# Notes on an antibody Fv against a MoaD/ThiS family protein

The target is a MoaD/ThiS family protein from a Bacteroidota bacterium, and the binder is an antibody Fv with a heavy chain (HC) and a light chain (LC), each numbered sequentially.

Target sequence: MSIQVKLFGPLVDAAGKAEIKIKDIEDTFSLKQEILCQYPAMKDFIFLISVNRKIVKENSTLKSGDEIALLPPFAGG

Starting design, the first working design: VH: EVKLVESGGGLVKPGGSLKLSCAASGFNVDDYFMSWVRQTADKRLEWVASINPVGQTVYSGSVKGRFTISRDIARNILYLQMSSLRSEDTAMYYCARIEALDGYFEYWGQGTLVTVSA VL: DVVVTQTPLSLPVSLGDQASISCRSSQSLLSSNGDDYLEWYLQKPGQSPKLLIYKASNRASGVPDRFSGSGSGTDFTLKISRVEAEDLGVYYCFQNNHIPYTFGGGTKLEIK

Predicted structure:
Amino acid sequence: MSIQVKLFGPLVDAAGKAEIKIKDIEDTFSLKQEILCQYPAMKDFIFLISVNRKIVKENSTLKSGDEIALLPPFAGG
Amino acid sequence: EVKLVESGGGLVKPGGSLKLSCAASGFNVDDYFMSWVRQTADKRLEWVASINPVGQTVYSGSVKGRFTISRDIARNILYLQMSSLRSEDTAMYYCARIEALDGYFEYWGQGTLVTVSA
Amino acid sequence: DVVVTQTPLSLPVSLGDQASISCRSSQSLLSSNGDDYLEWYLQKPGQSPKLLIYKASNRASGVPDRFSGSGSGTDFTLKISRVEAEDLGVYYCFQNNHIPYTFGGGTKLEIK
Repeated sequence: MSIQVKLFGPLVDAAGKAEIKIKDIEDTFSLKQEILCQYPAMKDFIFLISVNRKIVKENSTLKSGDEIALLPPFAGG
Repeated sequence: EVKLVESGGGLVKPGGSLKLSCAASGFNVDDYFMSWVRQTADKRLEWVASINPVGQTVYSGSVKGRFTISRDIARNILYLQMSSLRSEDTAMYYCARIEALDGYFEYWGQGTLVTVSA
Repeated sequence: DVVVTQTPLSLPVSLGDQASISCRSSQSLLSSNGDDYLEWYLQKPGQSPKLLIYKASNRASGVPDRFSGSGSGTDFTLKISRVEAEDLGVYYCFQNNHIPYTFGGGTKLEIK
């Protein structure tokens, strides 16, 4: 299962792109671990995860077609 | 149905304190970015403070150190604790829910009036 | 702080006229992701503000297509192609790209 992840604010600069694609991920905890593995510079940032435009605070199951975003704590872009 | 109802406004003297409440229904206050926005008598709007789902807060420079945004998750209420009030804090205070990705004020309450006067 | 300047302050129109409101920002509102974080709100008399446009050009749900937003970076415009009575009120632009978030000073759209 392939998941498209949108990045916002300084996370775009840390990853070098505004969107990333992650394969074989079933939940938000595994997603975060894989992103930090592939983009170690993002370990220096506090960020929030949204699934389908809702901020998630606990591990959440992901499915094909889910809209995923990584957001800075407050900045819009 | 999403609804926001502010209360706790009133007349207070300079240097005084007041705590505003925003009762939310139709959603949990800790699932969304929430803000206070105020409108002065000349109709100017000013962003005051925001709180994110994990409890981090940010303030405008004009209120930092004097105001505290907080929430009671169990009662589903957003608060604004105001202290060291000044005449320029006189305004209609709105609470608002913020859309997670695009950052706009999606829902607004009807406001509660704060008047700071000697 | 980012200053957002609206012109004009007052905009008298006849019903059916085209209206245009300018919003200029002291710093670029273009984010690294390619979006401009500039919004337009309408406040009708006795009501709370209501979103019209987000990210410079996207109409919010339920907003008629006679409203259009344009611009990028520091210079933005809201246009109303044919003003109706329900459009009267005060229009605000708002930037949420830089903390502290800031509003424009408002533009009162009124008849005559």

Every structure and binding effect below was computed, not measured, and would need experiments to confirm it.

## CDR-H3 and CDR-H2 over target F8, R53 and F74

The first variant changed L to F at position 101 of HC and D to N at position 36 of LC. The predicted effect was neutral, so the working design stayed as it was. HC L101, in CDR-H3, had packed on target F8, R53 and A69; F101 kept F8 and R53 but exchanged A69 for L71. The salt bridge from HC D102 to target R53 disappeared, which may have offset anything the ring added. LC position 36 had no steady target contact with either residue.

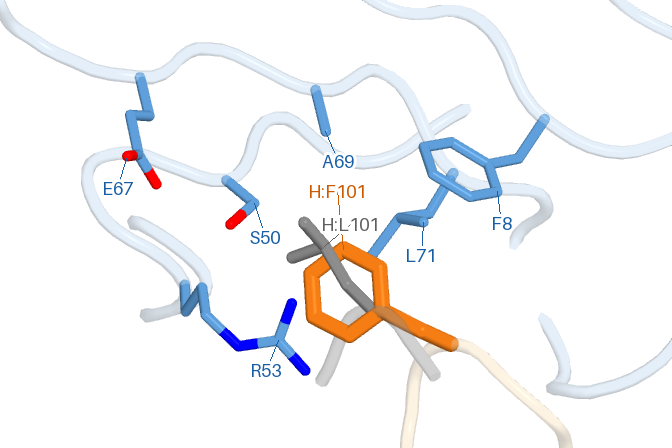
HC L to F at position 101, old side chain gray and new one orange, with target F8, S50, R53, E67, A69 and L71 in blue. Here and below, any dashes link polar atoms that lie close in one sampled model; the text follows the consensus of the predictions, so the two can differ.

The next variant carried two HC changes, S to Y at position 50 and E to T at position 99. It was predicted to bind worse and was not kept. Y50, in CDR-H2, packed on target F74 and A75, and its side chain hydrogen-bonded to the backbone of A75, more than S50 had managed on F74 alone. But HC N52 and Q56 lost their packing on F74, and T99 lost the salt bridge that E99 had made with target R53. A likely reason is that neutral T cannot replace a negative charge facing R53.

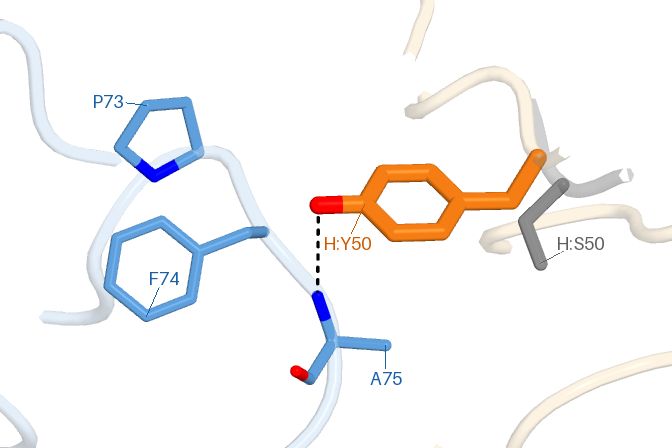
HC S to Y at position 50, with target P73, F74 and A75.

Another variant combined A to G at position 100 and L to F at position 101 of HC with S to D at position 31 of LC. It underperformed the working design in silico and was set aside. F101 packed widely, on target K6, F8, R53, E67 and A69. G100 lost the packing of A100 on target I55, though its backbone hydrogen-bonded to target S50. In CDR-L1, S31 had packed on target G77 and hydrogen-bonded to its backbone; D31 only grazed G9, and LC Y37 lost G76 and G77. The weakened light-chain contacts may account for the result, but the three changes cannot be separated.

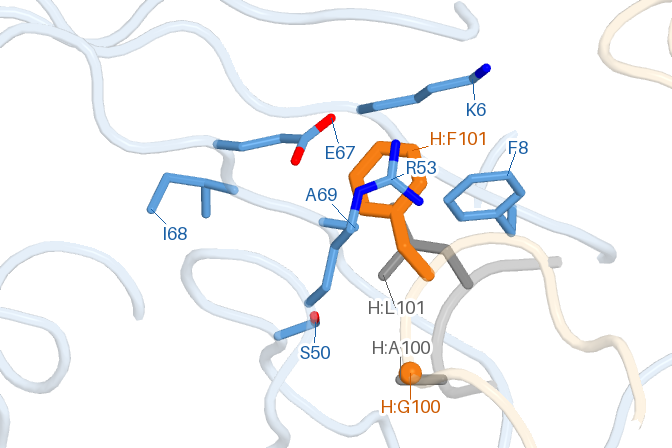
HC A to G at position 100 and L to F at position 101, with target K6, F8, S50, R53, E67, I68 and A69.

Then came A to F at position 100 and L to F at position 101 of HC, with H to Y at position 98 of LC. This was computed to be about even with the working design, which therefore stood. F100 packed on target S50, R53, I55 and L71, where A100 had reached only I55, and F101 packed on F8, R53 and L71. Meanwhile HC E99 lost its salt bridge with R53. Added aromatic packing may have been paid for with that lost charge pair. LC position 98 made no steady contact before or after.

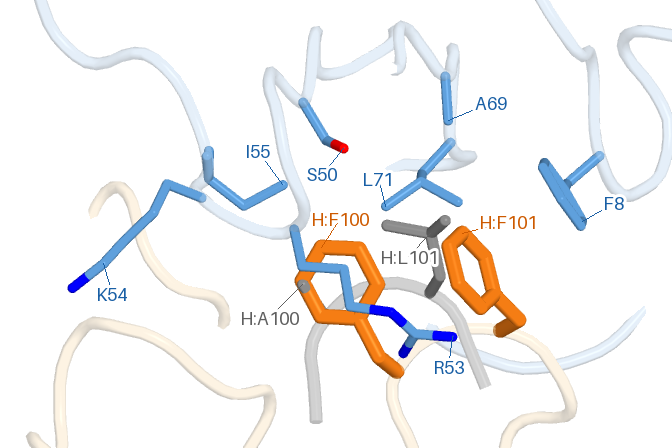
HC A to F at position 100 and L to F at position 101, with target F8, S50, R53, K54, I55, A69 and L71.

## CDR-H2 at target P73, and the CDR-H3 and CDR-L1 loops

The following variant changed N to Q at position 52 of HC and N to W at position 33 of LC. The predicted effect was strongly negative, and neither change was carried forward. HC N52 had packed on target L48 and F74 while its side chain hydrogen-bonded to the backbone of P73. LC N33 had made only faint contact with L7, F8, V12 and A18. The model gave no trustworthy placement for the variant, so its new contacts cannot be read. The longer Q and the much bulkier W may both fit poorly.

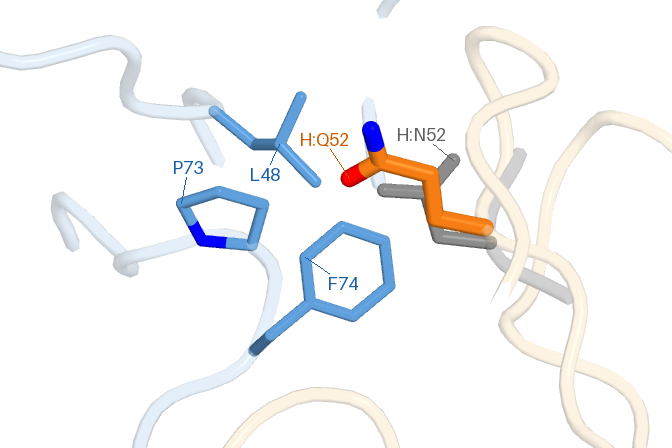
HC N to Q at position 52, with target L48, P73 and F74.

Next, L became S at position 101 of HC, while LC took S to D at position 32 and Y to N at position 101. The variant was expected to hurt binding badly, and the working design was unchanged. HC L101 had packed on target F8, R53 and A69, LC S32 on V12, and LC Y101 had lightly touched F74 and A75. Here too the modelled complex was too uncertain to show what replaced them. Small, polar S offers less greasy surface to F8 than L does, a plausible but unisolated cause.

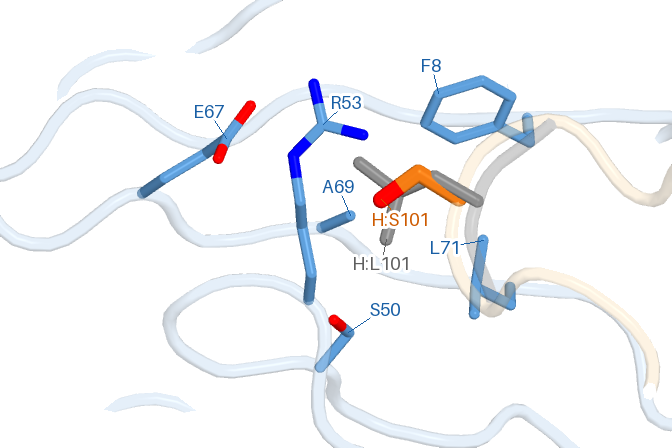
HC L to S at position 101, with target F8, S50, R53, E67, A69 and L71.

A further variant had L to Y at position 101 of HC and I to V at position 99 of LC. No meaningful change was predicted, and the working design held. Y101 kept target F8, R53 and A69, added packing on S50 and L71, and hydrogen-bonded to S50. HC D31 gained a salt bridge with target K57, but HC D102 lost its own with R53, so gains and losses may have roughly cancelled. LC I99 had merely brushed F74, and V99 had no steady contact.

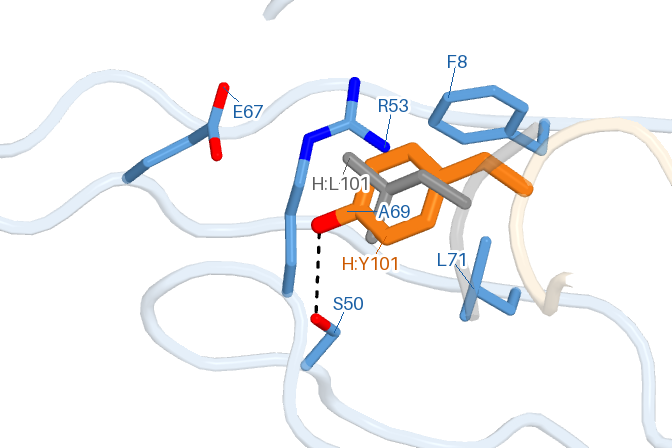
HC L to Y at position 101, with target F8, S50, R53, E67, A69 and L71.

## HC 101 with HC 33 and LC 33

The next pair was L to E at position 101 of HC and D to H at position 36 of LC. It was predicted to bind better and became the working design. E101 kept the packing on target F8, R53 and A69, and added salt bridges with K6 and R53 and a hydrogen bond with S50. A negative side chain between two positive ones is a sensible explanation. LC position 36 still made no steady contact, though the share of each change remains unknown.

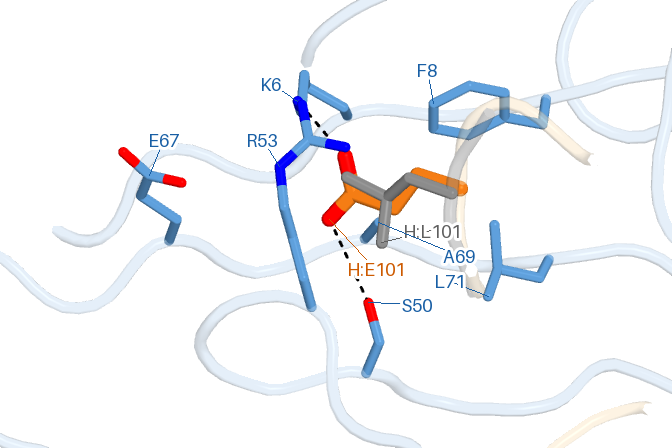
HC L to E at position 101, with target K6, F8, S50, R53, E67, A69 and L71.

On that background, HC took F to L at position 33 and E to L at position 101, and LC took N to D at position 33. The variant outperformed its parent in silico and replaced it as the working design. L101 gave up both salt bridges and the S50 hydrogen bond, packing instead on target F8, R53 and L71. In CDR-H1, F33 had packed on L48, I55, P73, F74 and A75; L33 kept only F74 and A75. LC D33, however, packed on F8 and G9, and its side chain hydrogen-bonded to the backbone of G9. That new polar contact may have helped, but no single change can be credited.

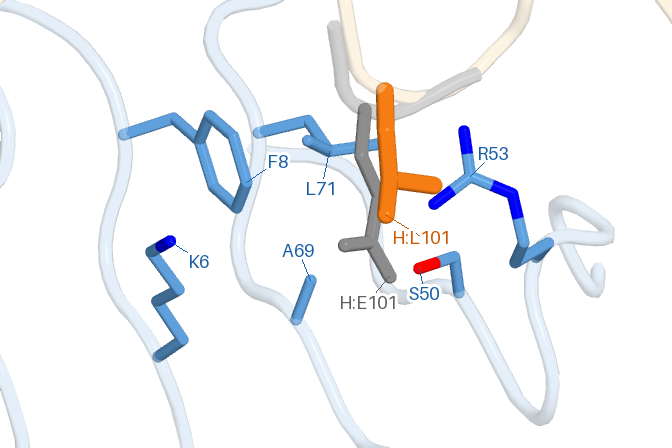
HC E to L at position 101, with target K6, F8, S50, R53, A69 and L71.

A variant with L to V at position 101 of HC and Y to I at position 101 of LC followed. Its predicted effect was positive, and both changes were kept in the working design. HC V101 still packed on target F8 and R53 but no longer on L71. LC Y101 had hydrogen-bonded through its side chain to the backbone of F74, and I101 had no steady contact. The contacts alone do not explain the improvement.

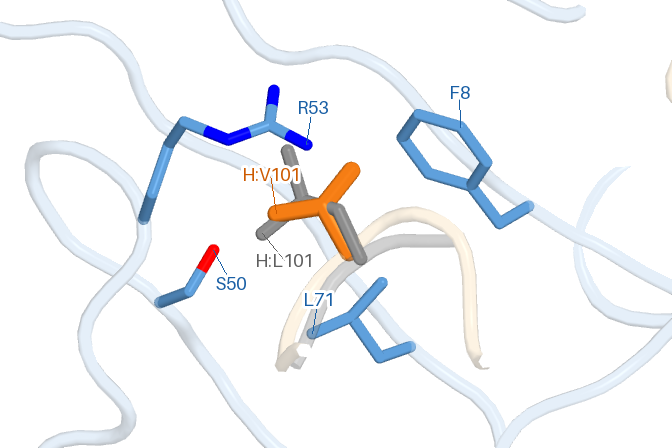
HC L to V at position 101, with target F8, S50, R53 and L71.

## The charged heavy-chain edge and CDR-L1 at the target's tail

Next came D to R at position 30 and E to L at position 99 of HC, with S to L at position 31 of LC. The combination was computed to be very unfavorable and was dropped. HC D30 had formed a salt bridge with target K57, plus a hydrogen bond from its own backbone; HC E99 had paired with R53, and LC S31 had packed on G77. No reliable arrangement emerged for the variant. Placing positive R30 near positive K57 should cause repulsion, and L99 cannot form a salt bridge.

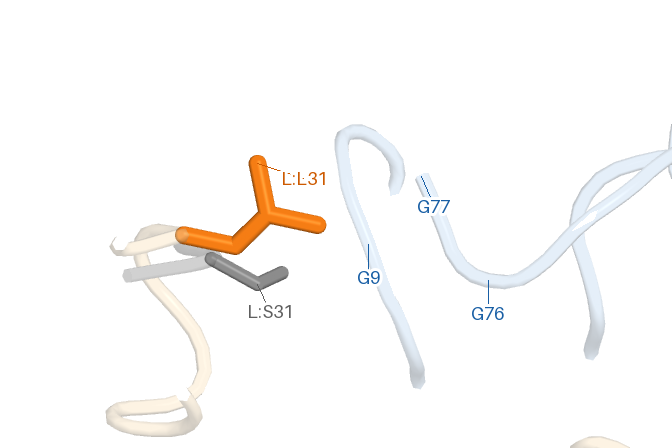
LC S to L at position 31, with target G9, G76 and G77.

V to I at position 54 of HC was then joined to Y to A at position 37 of LC. This variant was predicted to bind worse, leaving the working design in place. HC I54 packed on target L48 just as V54 had. LC Y37 had packed on G76 and G77, near the target's C-terminal end, and A37 touched neither steadily. LC S31 and N96 also lost contacts with G77. The small A probably leaves the tail without a surface to rest on.

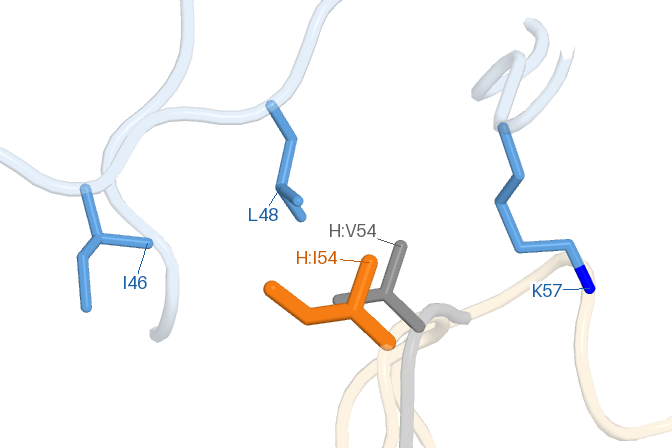
HC V to I at position 54, with target I46, L48 and K57.

Two LC changes came next, D to M at position 33 and Y to L at position 37. The predicted effect was severely negative, and neither was retained. M33 packed on target L7, F8, V12 and A18 but lost the side-chain hydrogen bond that D33 had made to the backbone of G9. L37 still packed on G76 and G77, while LC N96 and N97 lost their contacts with G77. Losing a polar partner for G9 may matter, though the contacts do not fully explain so large a drop.

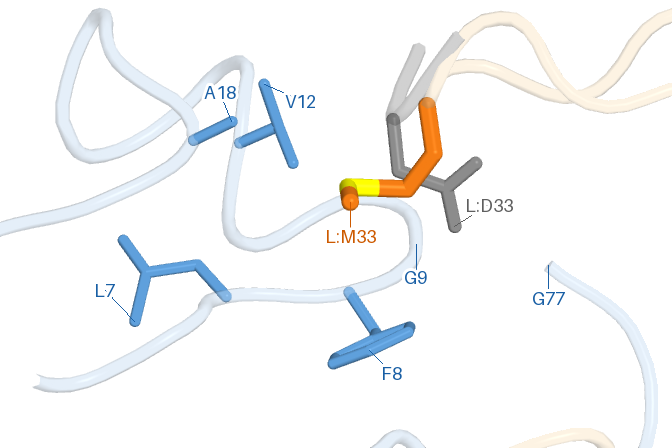
LC D to M at position 33, with target L7, F8, G9, V12, A18 and G77.

The next variant held V to I at position 58 of HC and Y to H at position 37 of LC. It was expected to hurt binding greatly, so the working design did not move. HC I58 kept the packing of V58 on target F74. LC H37 kept G77 but lost G76, and S31 and N96 again let go of G77. The smaller ring of H may cover the tail less well than Y.

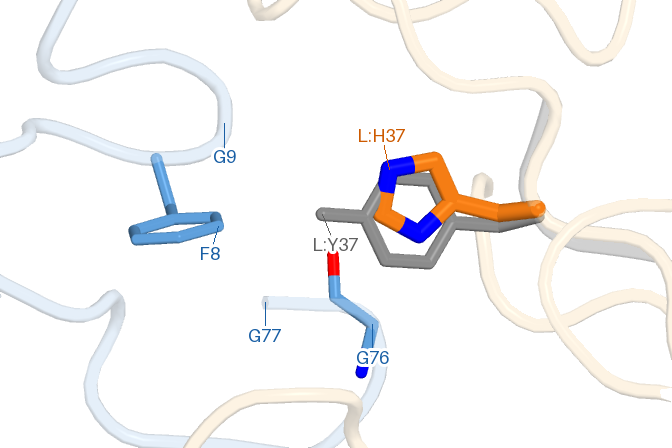
LC Y to H at position 37, with target F8, G9, G76 and G77.

E to L at position 99 of HC was also paired with S to R at position 31 of LC. In silico it fell far short of the working design and went no further. L99 had no steady target contact, and the salt bridges of both E99 and HC D102 with target R53 were gone. LC R31 left G77 for G9 and P10, while LC D33 lost its hydrogen bond to G9. Removing the charge that faced R53 is a likely contributor.

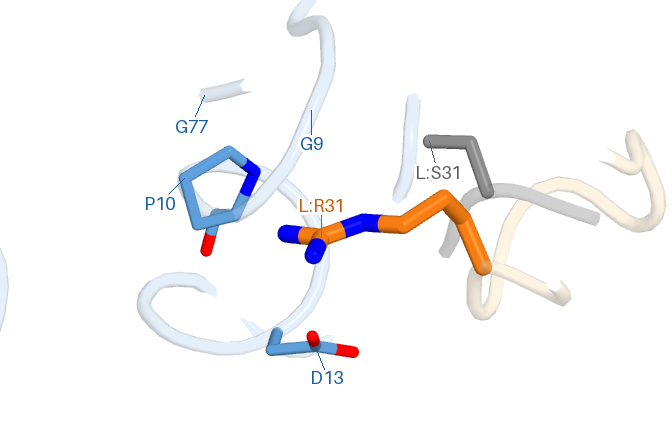
LC S to R at position 31, with target G9, P10, D13 and G77.

## CDR-H1 to CDR-H3, and the LC 32–33 pair

Two HC changes followed, Q to I at position 56 and V to F at position 101. The variant was computed to be unfavorable, and the working design was kept. I56 packed on target F74 as Q56 had. F101 packed on F8, S50, R53, A69 and L71, yet HC A100 lost I55, HC D102 lost its salt bridge with R53, and LC D33 lost F8. The bulky ring may have gained its contacts at its neighbours' expense.

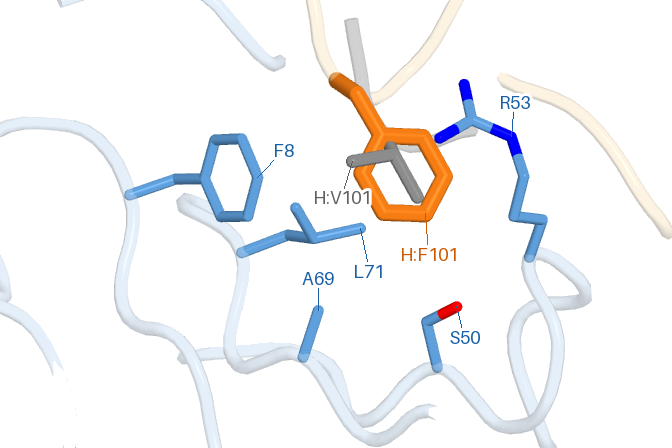
HC V to F at position 101, with target F8, S50, R53, A69 and L71.

Another variant changed three HC residues: L to F at position 33, P to I at position 53 and V to T at position 101. It was predicted to bind much worse and was rejected. F33 packed on target L48, I55, P73 and F74, and I53 added L48 to the I55 and K57 that P53 already covered. T101 kept F8 but lost R53, and the backbone hydrogen bond from HC D30 to K57 vanished. More packing did not bring a better prediction; the more polar T101 may be part of the reason.

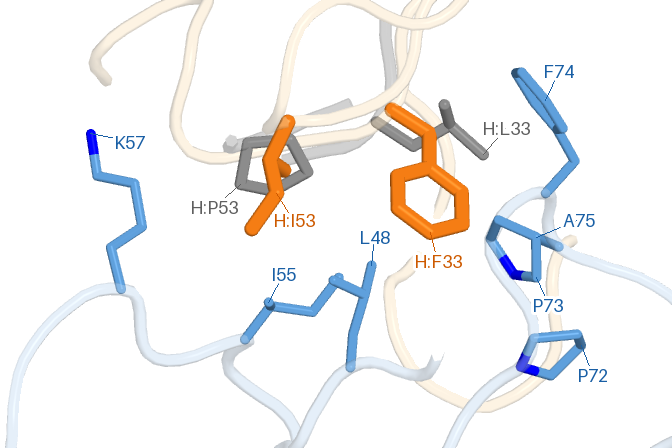
HC L to F at position 33 and P to I at position 53, with target L48, I55, K57, P72, P73, F74 and A75.

T to I at position 57 of HC was combined with S to N at position 32 and D to G at position 33 of LC. The predicted effect was negative, and the working design remained. HC position 57 only skimmed target F74 either way. LC N32 kept the hydrogen bond of S32 to D13 and added packing on V12 and D13. LC G33 lost the packing on F8 and G9 and the hydrogen bond to the G9 backbone, as expected of a residue with no side chain.

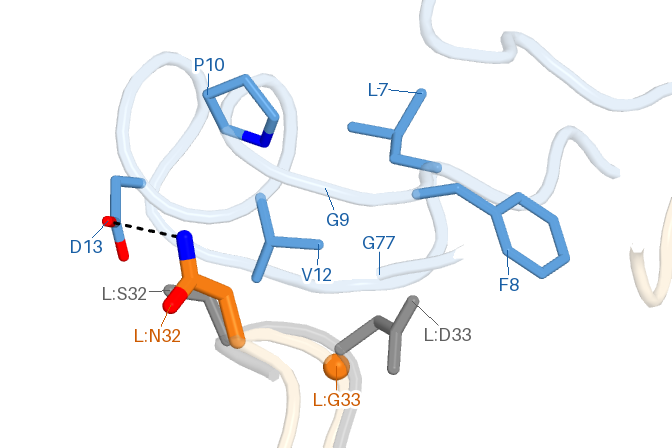
LC S to N at position 32 and D to G at position 33, with target L7, F8, G9, P10, V12, D13 and G77.

## The finished interface

The best design overall carries L33 and V101 in HC, and D33, H36 and I101 in LC. It is predicted to bind far better than the starting design.

Final design: VH: EVKLVESGGGLVKPGGSLKLSCAASGFNVDDYLMSWVRQTADKRLEWVASINPVGQTVYSGSVKGRFTISRDIARNILYLQMSSLRSEDTAMYYCARIEAVDGYFEYWGQGTLVTVSA VL: DVVVTQTPLSLPVSLGDQASISCRSSQSLLSSDGDHYLEWYLQKPGQSPKLLIYKASNRASGVPDRFSGSGSGTDFTLKISRVEAEDLGVYYCFQNNHIPITFGGGTKLEIK

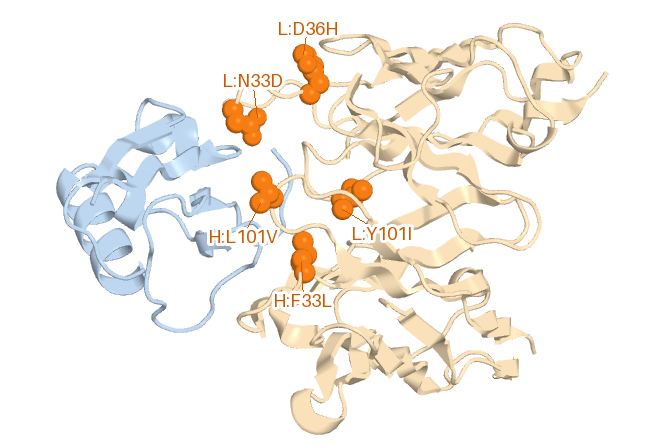
The whole final complex, target pale blue and binder pale orange, with the side chains that differ from the start as orange spheres.

## What this target wants from a binder

The predictions favor acidic residues along the heavy-chain edge: D30 and D31 facing target K57 and K54, and E99 and D102 facing R53. Every variant that replaced E99 was predicted to be worse, though always alongside other changes. Positive charge at HC 30 is best avoided.

At HC 101, beside target F8 and R53, the favored choice is a compact aliphatic side chain, V in the final design. E also did well in an earlier background. Aromatic residues there never brought a predicted gain, and the variants with S or T fared very badly, though in company. At HC 33, L appeared in a better variant and F in a much worse one, again with other changes. The predictions also favor keeping N at HC 52, where it packs on L48 and F74 and bonds to the P73 backbone.

On the light chain, D33 is favored for its contact with G9; M and G there came with losses. Y37 suits the glycine tail at G76 and G77, and A, L and H all accompanied worse predictions. S31 is best left small, since D, L and R each appeared in weaker variants. Across the interface, extra packing is a poor guide if it costs a salt bridge or the light chain's grip on the tail.